The target was the lineage-specific thermal regulator protein from Clostridia, or possibly one domain of it: MVNILTSKDSFKFRIVELILLAMLKNEDKYGYQISQEVSDLSNGYLCLKEGSMYPVLYKLMEKGYIKSRTEKIGEKRTRVYYHLEDSGREYLKETKSNYINNVKIICKIAEISKDELFSSET

The starting binder was an antibody Fv: VH: EVQLVESGAEVKKPGASVKVSCKASGYIFLQYVMHWVRQAPGQRLEWMGWILPINGETKYSQKFQDRVTITRDTSASTAYMELSSLRSEDTAIYYCARPIPGEDGDPDIIELDALAYWGQGTLVTVSS VL: QSALTQPASVSGSPGQSITISCTGTSSDIGGFDYVSWFQQHPGKAPKLMLYDVSKRPSGVSSRFSGSKSGNTASLTISGLQAEDEADYYCSSLTDSDTIVFGGGTKLTVL

Structure prediction before any mutation:
């Protein structure tokens, strides 16, 4: 029997993967920009720390799903921007689909109704 | 701690090539350029080039551009310098070196100079 | 283009101050504030003593100071000590994102 329990880090890795691919869908961004935009979209509930975010970015680059480019931002400084490749766009579709299935399974197991999932909190 | 560990000493004949490795540890390899600098016995430091590991971009000294190739293996956190068509005057210690961290701590901003960390050096001897 | 110009040697007595010059062009020292200084003892890798003309890395003595005027950068060592006897190199980033080193200066402490 293969152990089907994923590590906590592996599960977080997949969530961070989905978020990063989604944030790069429509434009190239630098890493700090992604972190700030995620924080803004989530009203501070999601914080992509450098220690979590950059390893996932670099893994996605290793697999060819994103690429980097550089821009000059001063006399001797350059900034790295990330770009979602076409293969990465296909992977985003797969990752999104898998996440939806996982959410459905978890909701079934935890007996979370559709109304609970989409209710407003204040 | 930052460590740069270079490959062992080499003895080569004129006309051959040499490939020196520099294995990085203690930091995220993709976030810093890696420089190569050589020093012949009793001579000054000579800058050879740099590589940016995240995308493989290189810059070479005009003196060496026709004979040097700098590469990296990102999965091994290792940079390489290959010097071809060796001559006796290429006998030198070859160093890899990495810049000081940027003051703002932004991993997406790449510093090009202020070489704070150095490998131990690799002696390459070219003799017939 | 060429190496930055440094004097071949300088000397001083313990407790004195000395200055090592490094002269370049408008394409390096003259155009930018990206001058570094390195100390090298025999058989050792270079050690960064100063960067960005005058900044000291953590752990470098305040006896080492740097300045620049026009195309010439200077390293000043005050309160000379025997262990300061070494070779000293300047370097500069160029306008083409390359590095150029000086020819080196042997400092003797007498």
């Amino acid at each position: 029997m293969v152990n089907i329990l994923t590590s906590k880090d592996s599960f977080k890795f997949r969530i961070v993967e989905l978020i990063l691919l989604a944030m790069l869908k429509n434009e190239d961004k630098y890493g700090y920009q992604i972190s700030q935009e995620v924080s803004d979209l989530s009203n501070g509930y999601l914080c992509l720390k450098e220690g979590s975010m950059y390893p996932v970015l670099y893994k996605l680059m290793e697999k060819g799903y994103i690429k980097s480019r550089t821009e000059k931002i001063g006399e001797k400084r350059t900034r790295v921007y990330y770009h979602l490749e076409d293969s990465g766009r296909e992977y985003l579709k797969e990752t999104k689909s898998n996440y939806i299935n996982n959410v459905k399974i978890i909701c079934k197991i935890a007996e979370i109704s559709k109304d609970e999932l989409f209710s407003s909190e204040t | 701690e930052v460590q740069l560990v270079e490959s062992g000493a080499e003895v080569k004949k004129p006309g051959a090539s040499v490939k020196v490795s520099c294995k990085a540890s203690g930091y995220i390899f993709l976030q810093y350029v890696m420089h190569w600098v050589r020093q012949a016995p009793g001579q000054r430091l000579e800058w050879m080039g740099w590589i940016l590991p995240i995308n493989g971009e290189t810059k070479y000294s005009q003196k060496f551009q026709d004979r040097v190739t700098i590469t990296r293996d990102t999965s091994a956190s290792t940079a390489y310098m290959e010097l071809s068509s060796l001559r006796s005057e290429d006998t030198a210690i070859y160093y890899c070196a990495r810049p000081i961290p940027g003051e703002d701590g932004d991993p997406d901003i790449i510093e090009l100079d202020a070489l704070a960390y150095w490998g131990q050096g690799t002696l390459v001897t070219v003799s017939s | 283009q060429s190496a930055l110009t440094q004097p071949a040697s300088v000397s001083g007595s313990p407790g004195q101050s000395i200055t090592i010059s490094c002269t370049g062009t408008s394409s390096d020292i003259g155009g930018f504030d990206y001058v570094s200084w390195f100390q090298q003892h025999p058989g050792k890798a270079p050690k960064l003593m100063l960067y960005d003309v005058s900044k000291r890395p953590s752990g470098v003595s305040s006896r080492f100071s740097g300045s620049k005027s026009g195309n010439t950068a200077s390293l000043t060592i005050s309160g000379l000590q025997a262990e300061d006897e070494a070779d000293y190199y300047c370097s500069s980033l160029t306008d083409s994102d390359t590095i150029v080193f000086g020819g080196g200066t042997k400092l003797t402490v007498l």

The site spanned a helical surface (Gly31, Tyr32, Glu50, Tyr54, Tyr58 and Met61), the adjoining loop residue Tyr30, and strands running from Ser68 to Tyr82. The loop linking these strands displayed Glu75 and Lys76, with Lys72 and Arg77 nearby. Binder residues are marked VH or VL and numbered sequentially along each chain; unmarked residues belong to the target. All structures and binding effects described here were predicted by computation, and none was measured.

Initially, CDR-H3 lay along the target strand, with VH Asp108 and VH Ile110 making backbone hydrogen bonds to Val80 and Thr78. CDR-H1 and CDR-H2 touched the helical surface, while VL faced the charged loop. Each variant was compared with the parent sequence, the best design up to that point.

The first variant, VH Leu30Ile + VL Phe32Lys, ranked lower than the starting design. In CDR-H1, VH Leu30 had rested against Tyr58, and in CDR-L1, VL Phe32 had lain against Glu75. Although a lysine might have paired with that glutamate, the variant could not be placed reliably on the target, and the decline could not be assigned to either mutation.

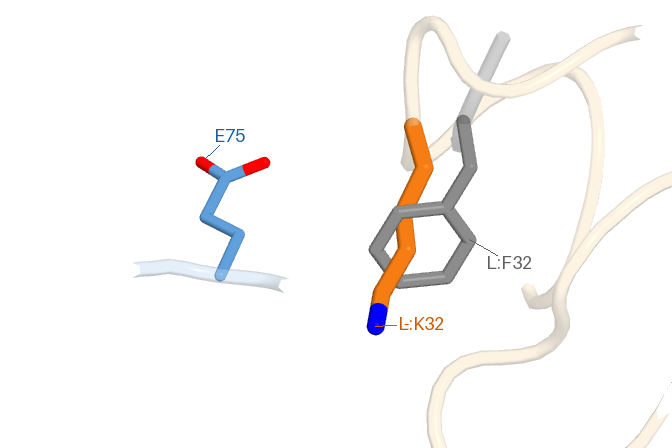
VL Phe32Lys is shown near Glu75, with the old side chain in gray, the new one in orange and target residues in blue. These views use one predicted model apiece and draw its polar contacts as dashes; the text goes by what most predictions agree on, which may be fewer bonds.

VL Tyr34Trp + VL Leu93Met left the ranking about the same. The original residues, in CDR-L1 and CDR-L3, both touched Lys76. The larger tryptophan also reached Glu75, whereas the methionine only grazed Lys76, and VH Glu111 and VH Leu112 gained packing against Arg77 and Lys76, respectively. Gains and losses may have offset one another, and neither mutation was kept.

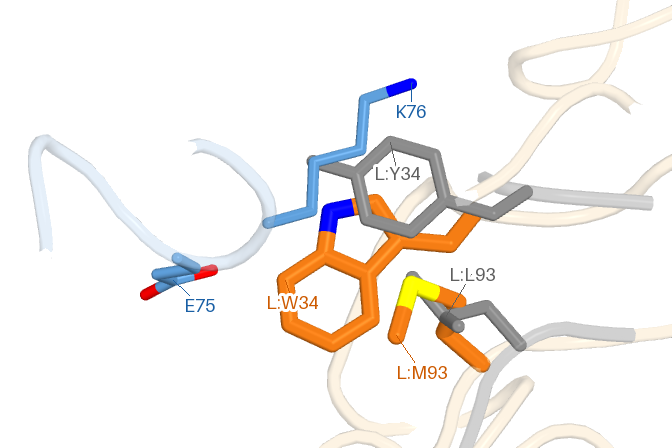
VL Tyr34Trp + VL Leu93Met is shown with Glu75 and Lys76.

VH Pro99Ala ranked higher and was carried forward. Neither residue at this position, near the base of CDR-H3, made a persistent contact with the target. Farther along the loop, however, VH Leu112 gained a backbone hydrogen bond and packing with Lys76, and VH Glu111 settled against Arg77. Proline restricts backbone geometry, so its removal may have let the loop follow the target strand more closely.

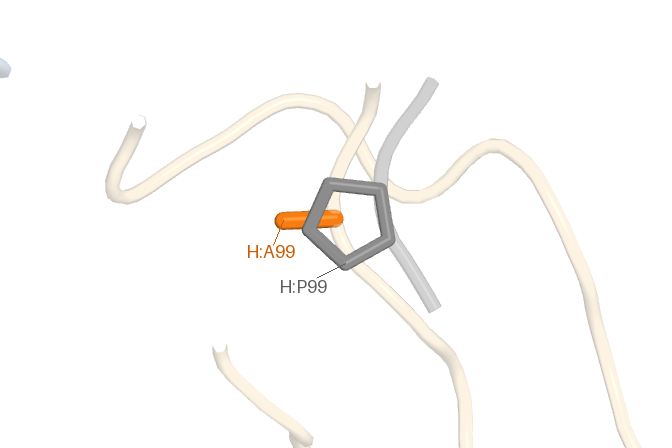
VH Pro99Ala is shown, with no target residue close enough to be drawn.

With VH Asp104Glu, the rank was essentially unchanged. The CDR-H3 aspartate had formed a salt bridge with Arg77, but the longer glutamate found no stable partner, and VH Ile54 lost contact with Tyr82. The bridge thus appeared dispensable, perhaps because VH Glu111 also paired with Arg77. The aspartate was retained.

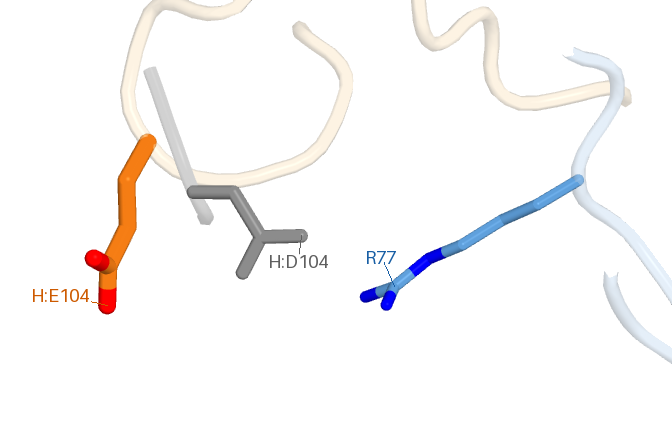
VH Asp104Glu is shown beside Arg77.

A higher rank followed VL Phe32His + VL Asp97Ser, and both mutations entered the parent sequence. The histidine hydrogen-bonded to Glu75, which the phenylalanine had only leaned against. In CDR-L3, the serine replaced a salt bridge to Lys72 with a hydrogen bond. Neutral polar groups may have suited a loop bearing both positive and negative charges, although this variant did not separate the two contributions.

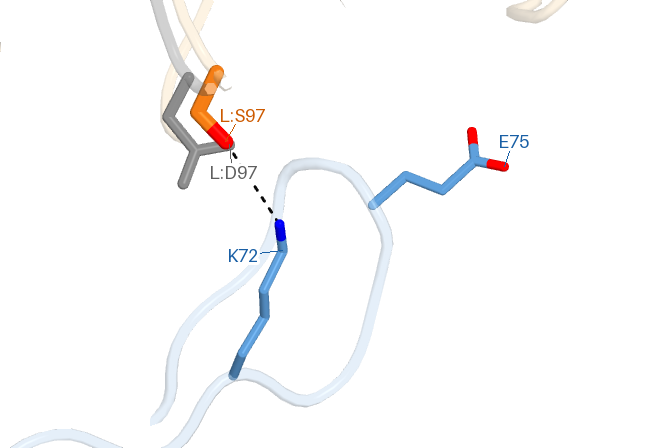
VL Asp97Ser is shown with Lys72 and Glu75.

VH Val33Ala also ranked higher and was adopted. This CDR-H1 position had no lasting target contact before or after the mutation, but the surrounding interface rearranged. VH Glu57 gained a hydrogen bond to Thr70, VH Asp108 moved against Gly31, and VL His32 gained packing with Glu75. Meanwhile, VH Ile28 and VH Gln31 lost packing with Tyr58, and VH Asp113 lost a salt bridge to Lys76. The smaller side chain possibly allowed the loops to settle differently, but these mixed changes gave no clear explanation.

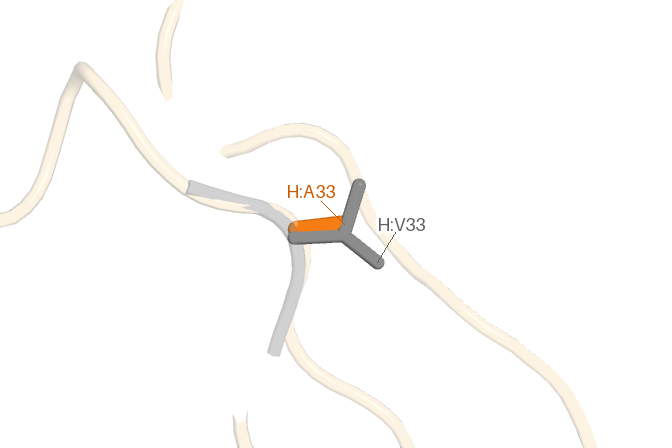
VH Val33Ala is shown, with no target residue within drawing distance.

VL Asp52Glu ranked level with the parent sequence and was not kept. Both acids formed a salt bridge from CDR-L2 to Lys76, suggesting that the flexible lysine could accommodate a partner one methylene longer.

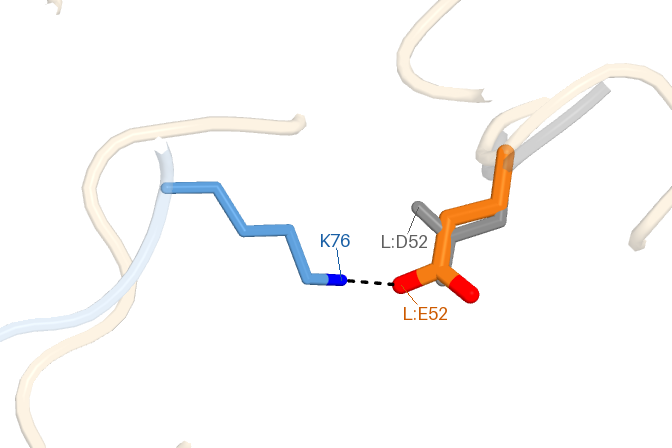
VL Asp52Glu is shown beside Lys76.

The ranking held about steady for VH Ile109Leu + VH Glu111Tyr. Within CDR-H3, the leucine kept the isoleucine's contact with Arg79 but lost that with Arg77. The tyrosine gave up the glutamate's salt bridges to Lys76 and Arg77 and lay against both residues instead. Nearby, VH Asp108 gained a hydrogen bond to Tyr82 and lost one to the Tyr32 backbone. Packing along the long basic side chains may have compensated for the lost charge pairing. The parent sequence stayed as it was.

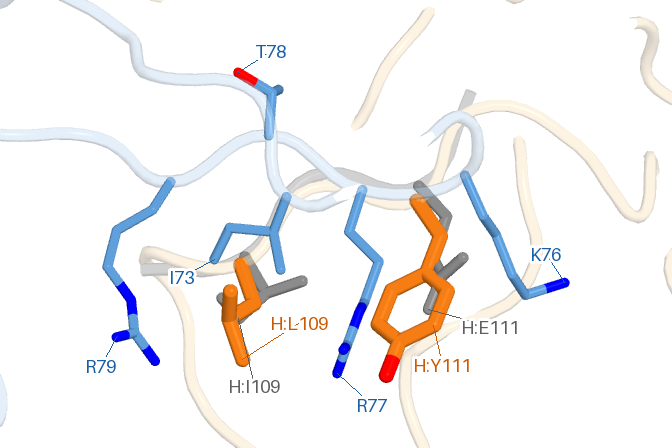
VH Ile109Leu + VH Glu111Tyr is shown with Ile73, Lys76, Arg77, Thr78 and Arg79.

VH Asp108Trp ranked about the same as the parent sequence. The aspartate had hydrogen-bonded to Tyr54 and the backbones of Gly31 and Tyr32, while its own backbone paired with Val80. Tryptophan lost these bonds but spread across Tyr30, Gly31, Tyr32, Glu50, Met53, Tyr54 and Leu57, and CDR-H1 gained contacts with Glu50 and Tyr54. Broad aromatic packing apparently made up for the polar network without improving on it, and the mutation was set aside.

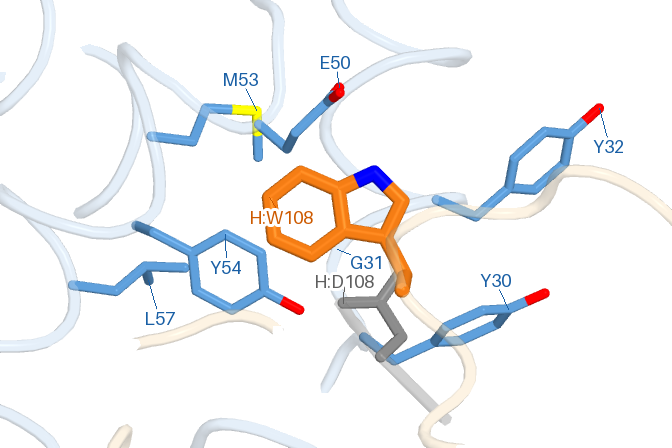
VH Asp108Trp is shown with Tyr30, Gly31, Tyr32, Glu50, Met53, Tyr54 and Leu57.

At the same position, VH Asp108Gln ranked lower. The glutamine lost the aspartate's hydrogen bonds and merely brushed Thr78, and the binder shifted on the target, separating VH Ile54 from Val80 and VH Pro107 from Glu50. Glutamine seemed to offer neither the compact, charged acceptor of aspartate nor the broad surface of tryptophan. It was not carried forward.

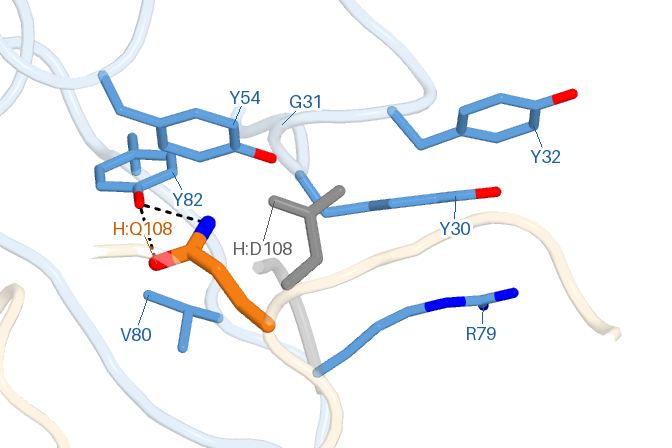
VH Asp108Gln is shown with Tyr30, Gly31, Tyr32, Tyr54, Arg79, Val80 and Tyr82.

VH Leu30Arg + VL Asp95Lys ranked higher and became the parent sequence. The arginine preserved the leucine's contact with Tyr58. In CDR-L3, the aspartate had sat close to the like-charged Glu75, whereas the lysine made only glancing contact with Lys72 and Glu75. VH Ile54 also reached Tyr58, and VH Asp108 traded its Gly31 packing and Tyr32 backbone bond for Val80 packing and a hydrogen bond to Tyr82. Relief of charge repulsion was a plausible cause, but neither mutation was tested alone.

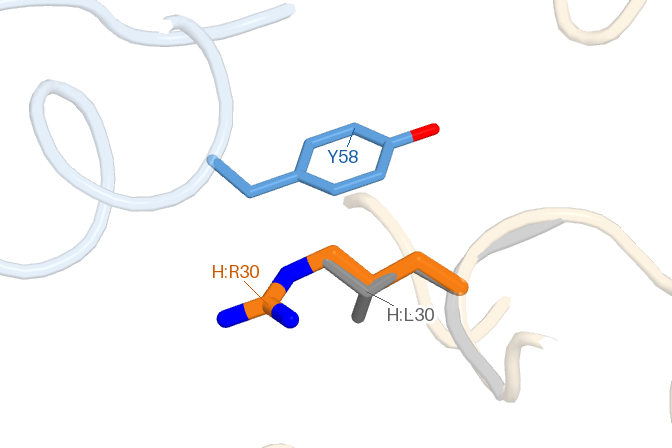
VH Leu30Arg is shown beside Tyr58.

The reversion VL His32Phe made no appreciable difference to the rank. Phenylalanine kept the packing against Glu75 without the hydrogen bond, so that bond appeared to add little in this background. This hinted that VL Asp97Ser had driven the earlier paired gain, although the intervening mutations left this uncertain. Histidine was retained.

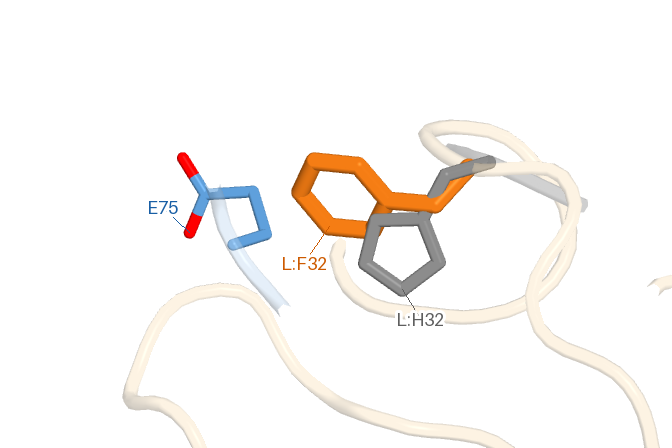
VL His32Phe is shown beside Glu75.

VH Ile109Tyr ranked far lower and was discarded. The isoleucine had nestled against Ile73, Arg77 and Arg79, whereas the tyrosine no longer touched Arg79. VH Asp106 and VH Pro107 also lost contact with Tyr32, and VH Ile54 moved from Tyr58 to Tyr82. Since leucine had been tolerated in a paired variant and had kept the Arg79 contact, the bulkier ring probably fitted poorly and displaced the neighbouring part of CDR-H3.

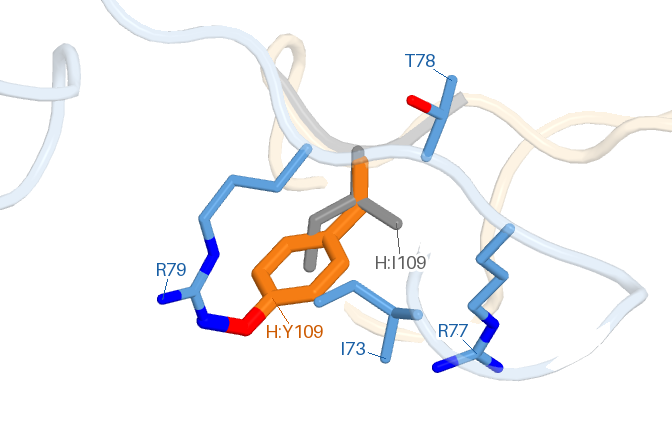
VH Ile109Tyr is shown with Ile73, Arg77, Thr78 and Arg79.

For VL Asp52Tyr, the rank was much lower, and the parent sequence stood. Tyrosine hydrogen-bonded to Lys76 and lay against it, but could not reproduce the aspartate's salt bridge. Given that glutamate had been tolerated, the negative charge seemed important here, although the ring's bulk may also have contributed.

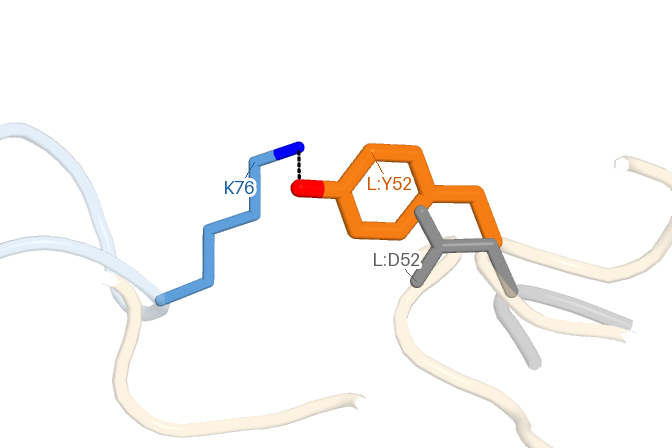
VL Asp52Tyr is shown beside Lys76.

VH Asp108Gln, now made in the parent sequence containing VH Arg30 and VL Lys95, ranked far lower and was again discarded. The glutamine kept the backbone bond and packing with Val80 but lost the hydrogen bonds to Gly31, Tyr54 and Tyr82, and VH Pro107 came away from Tyr32. Backbone pairing alone appeared unable to make up for the aspartate's side-chain interactions.

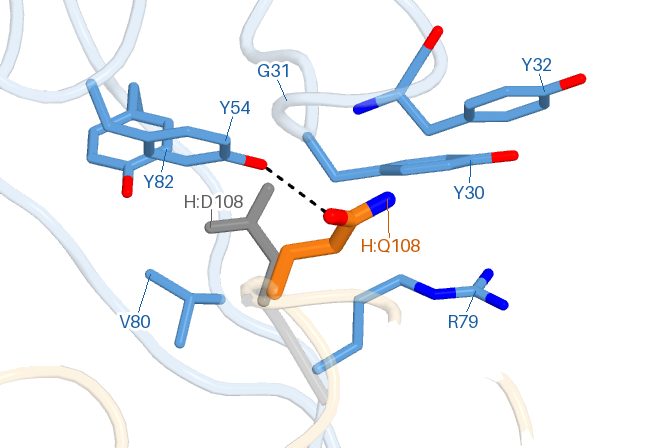
VH Asp108Gln is shown in this later background with Tyr30, Gly31, Tyr32, Tyr54, Arg79, Val80 and Tyr82.

The best design overall carried VH Leu30Arg + VH Val33Ala + VH Pro99Ala + VL Phe32His + VL Asp95Lys + VL Asp97Ser. It ranked far higher than the starting design, and its interface was predicted with confidence.

Its sequence was: VH: EVQLVESGAEVKKPGASVKVSCKASGYIFRQYAMHWVRQAPGQRLEWMGWILPINGETKYSQKFQDRVTITRDTSASTAYMELSSLRSEDTAIYYCARAIPGEDGDPDIIELDALAYWGQGTLVTVSS VL: QSALTQPASVSGSPGQSITISCTGTSSDIGGHDYVSWFQQHPGKAPKLMLYDVSKRPSGVSSRFSGSKSGNTASLTISGLQAEDEADYYCSSLTKSSTIVFGGGTKLTVL

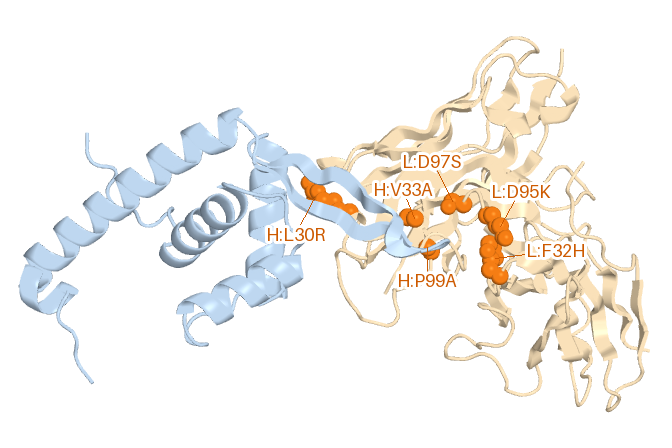
The final complex is shown with the target in pale blue, the binder in pale orange and side chains that differ from the start as orange spheres.

Taken together, the predictions favored a CDR-H3 that followed the target strand, with VH residues 108, 110 and 112 pairing with the backbones of Val80, Thr78 and Lys76. They favored aspartate at VH 108, facing Gly31, Tyr54 and Tyr82, with tryptophan a comparable alternative, and a branched aliphatic residue at VH 109 against Arg79. Behind the interface, alanine was preferred at VH 33 and VH 99, while on the helical surface VH Arg30 and VH Ile54 covered Tyr58.

At the charged loop, the predictions favored an acid at VL 52 opposite Lys76 and accepted either histidine or phenylalanine at VL 32 against Glu75. Lysine at VL 95 and serine at VL 97 were favored over aspartates, though only in paired mutations. The salt bridges of VH Asp104 and VH Glu111 each appeared replaceable. The clearest substitutions to avoid for predicted binding were glutamine at VH 108 and tyrosine at VH 109 or VL 52.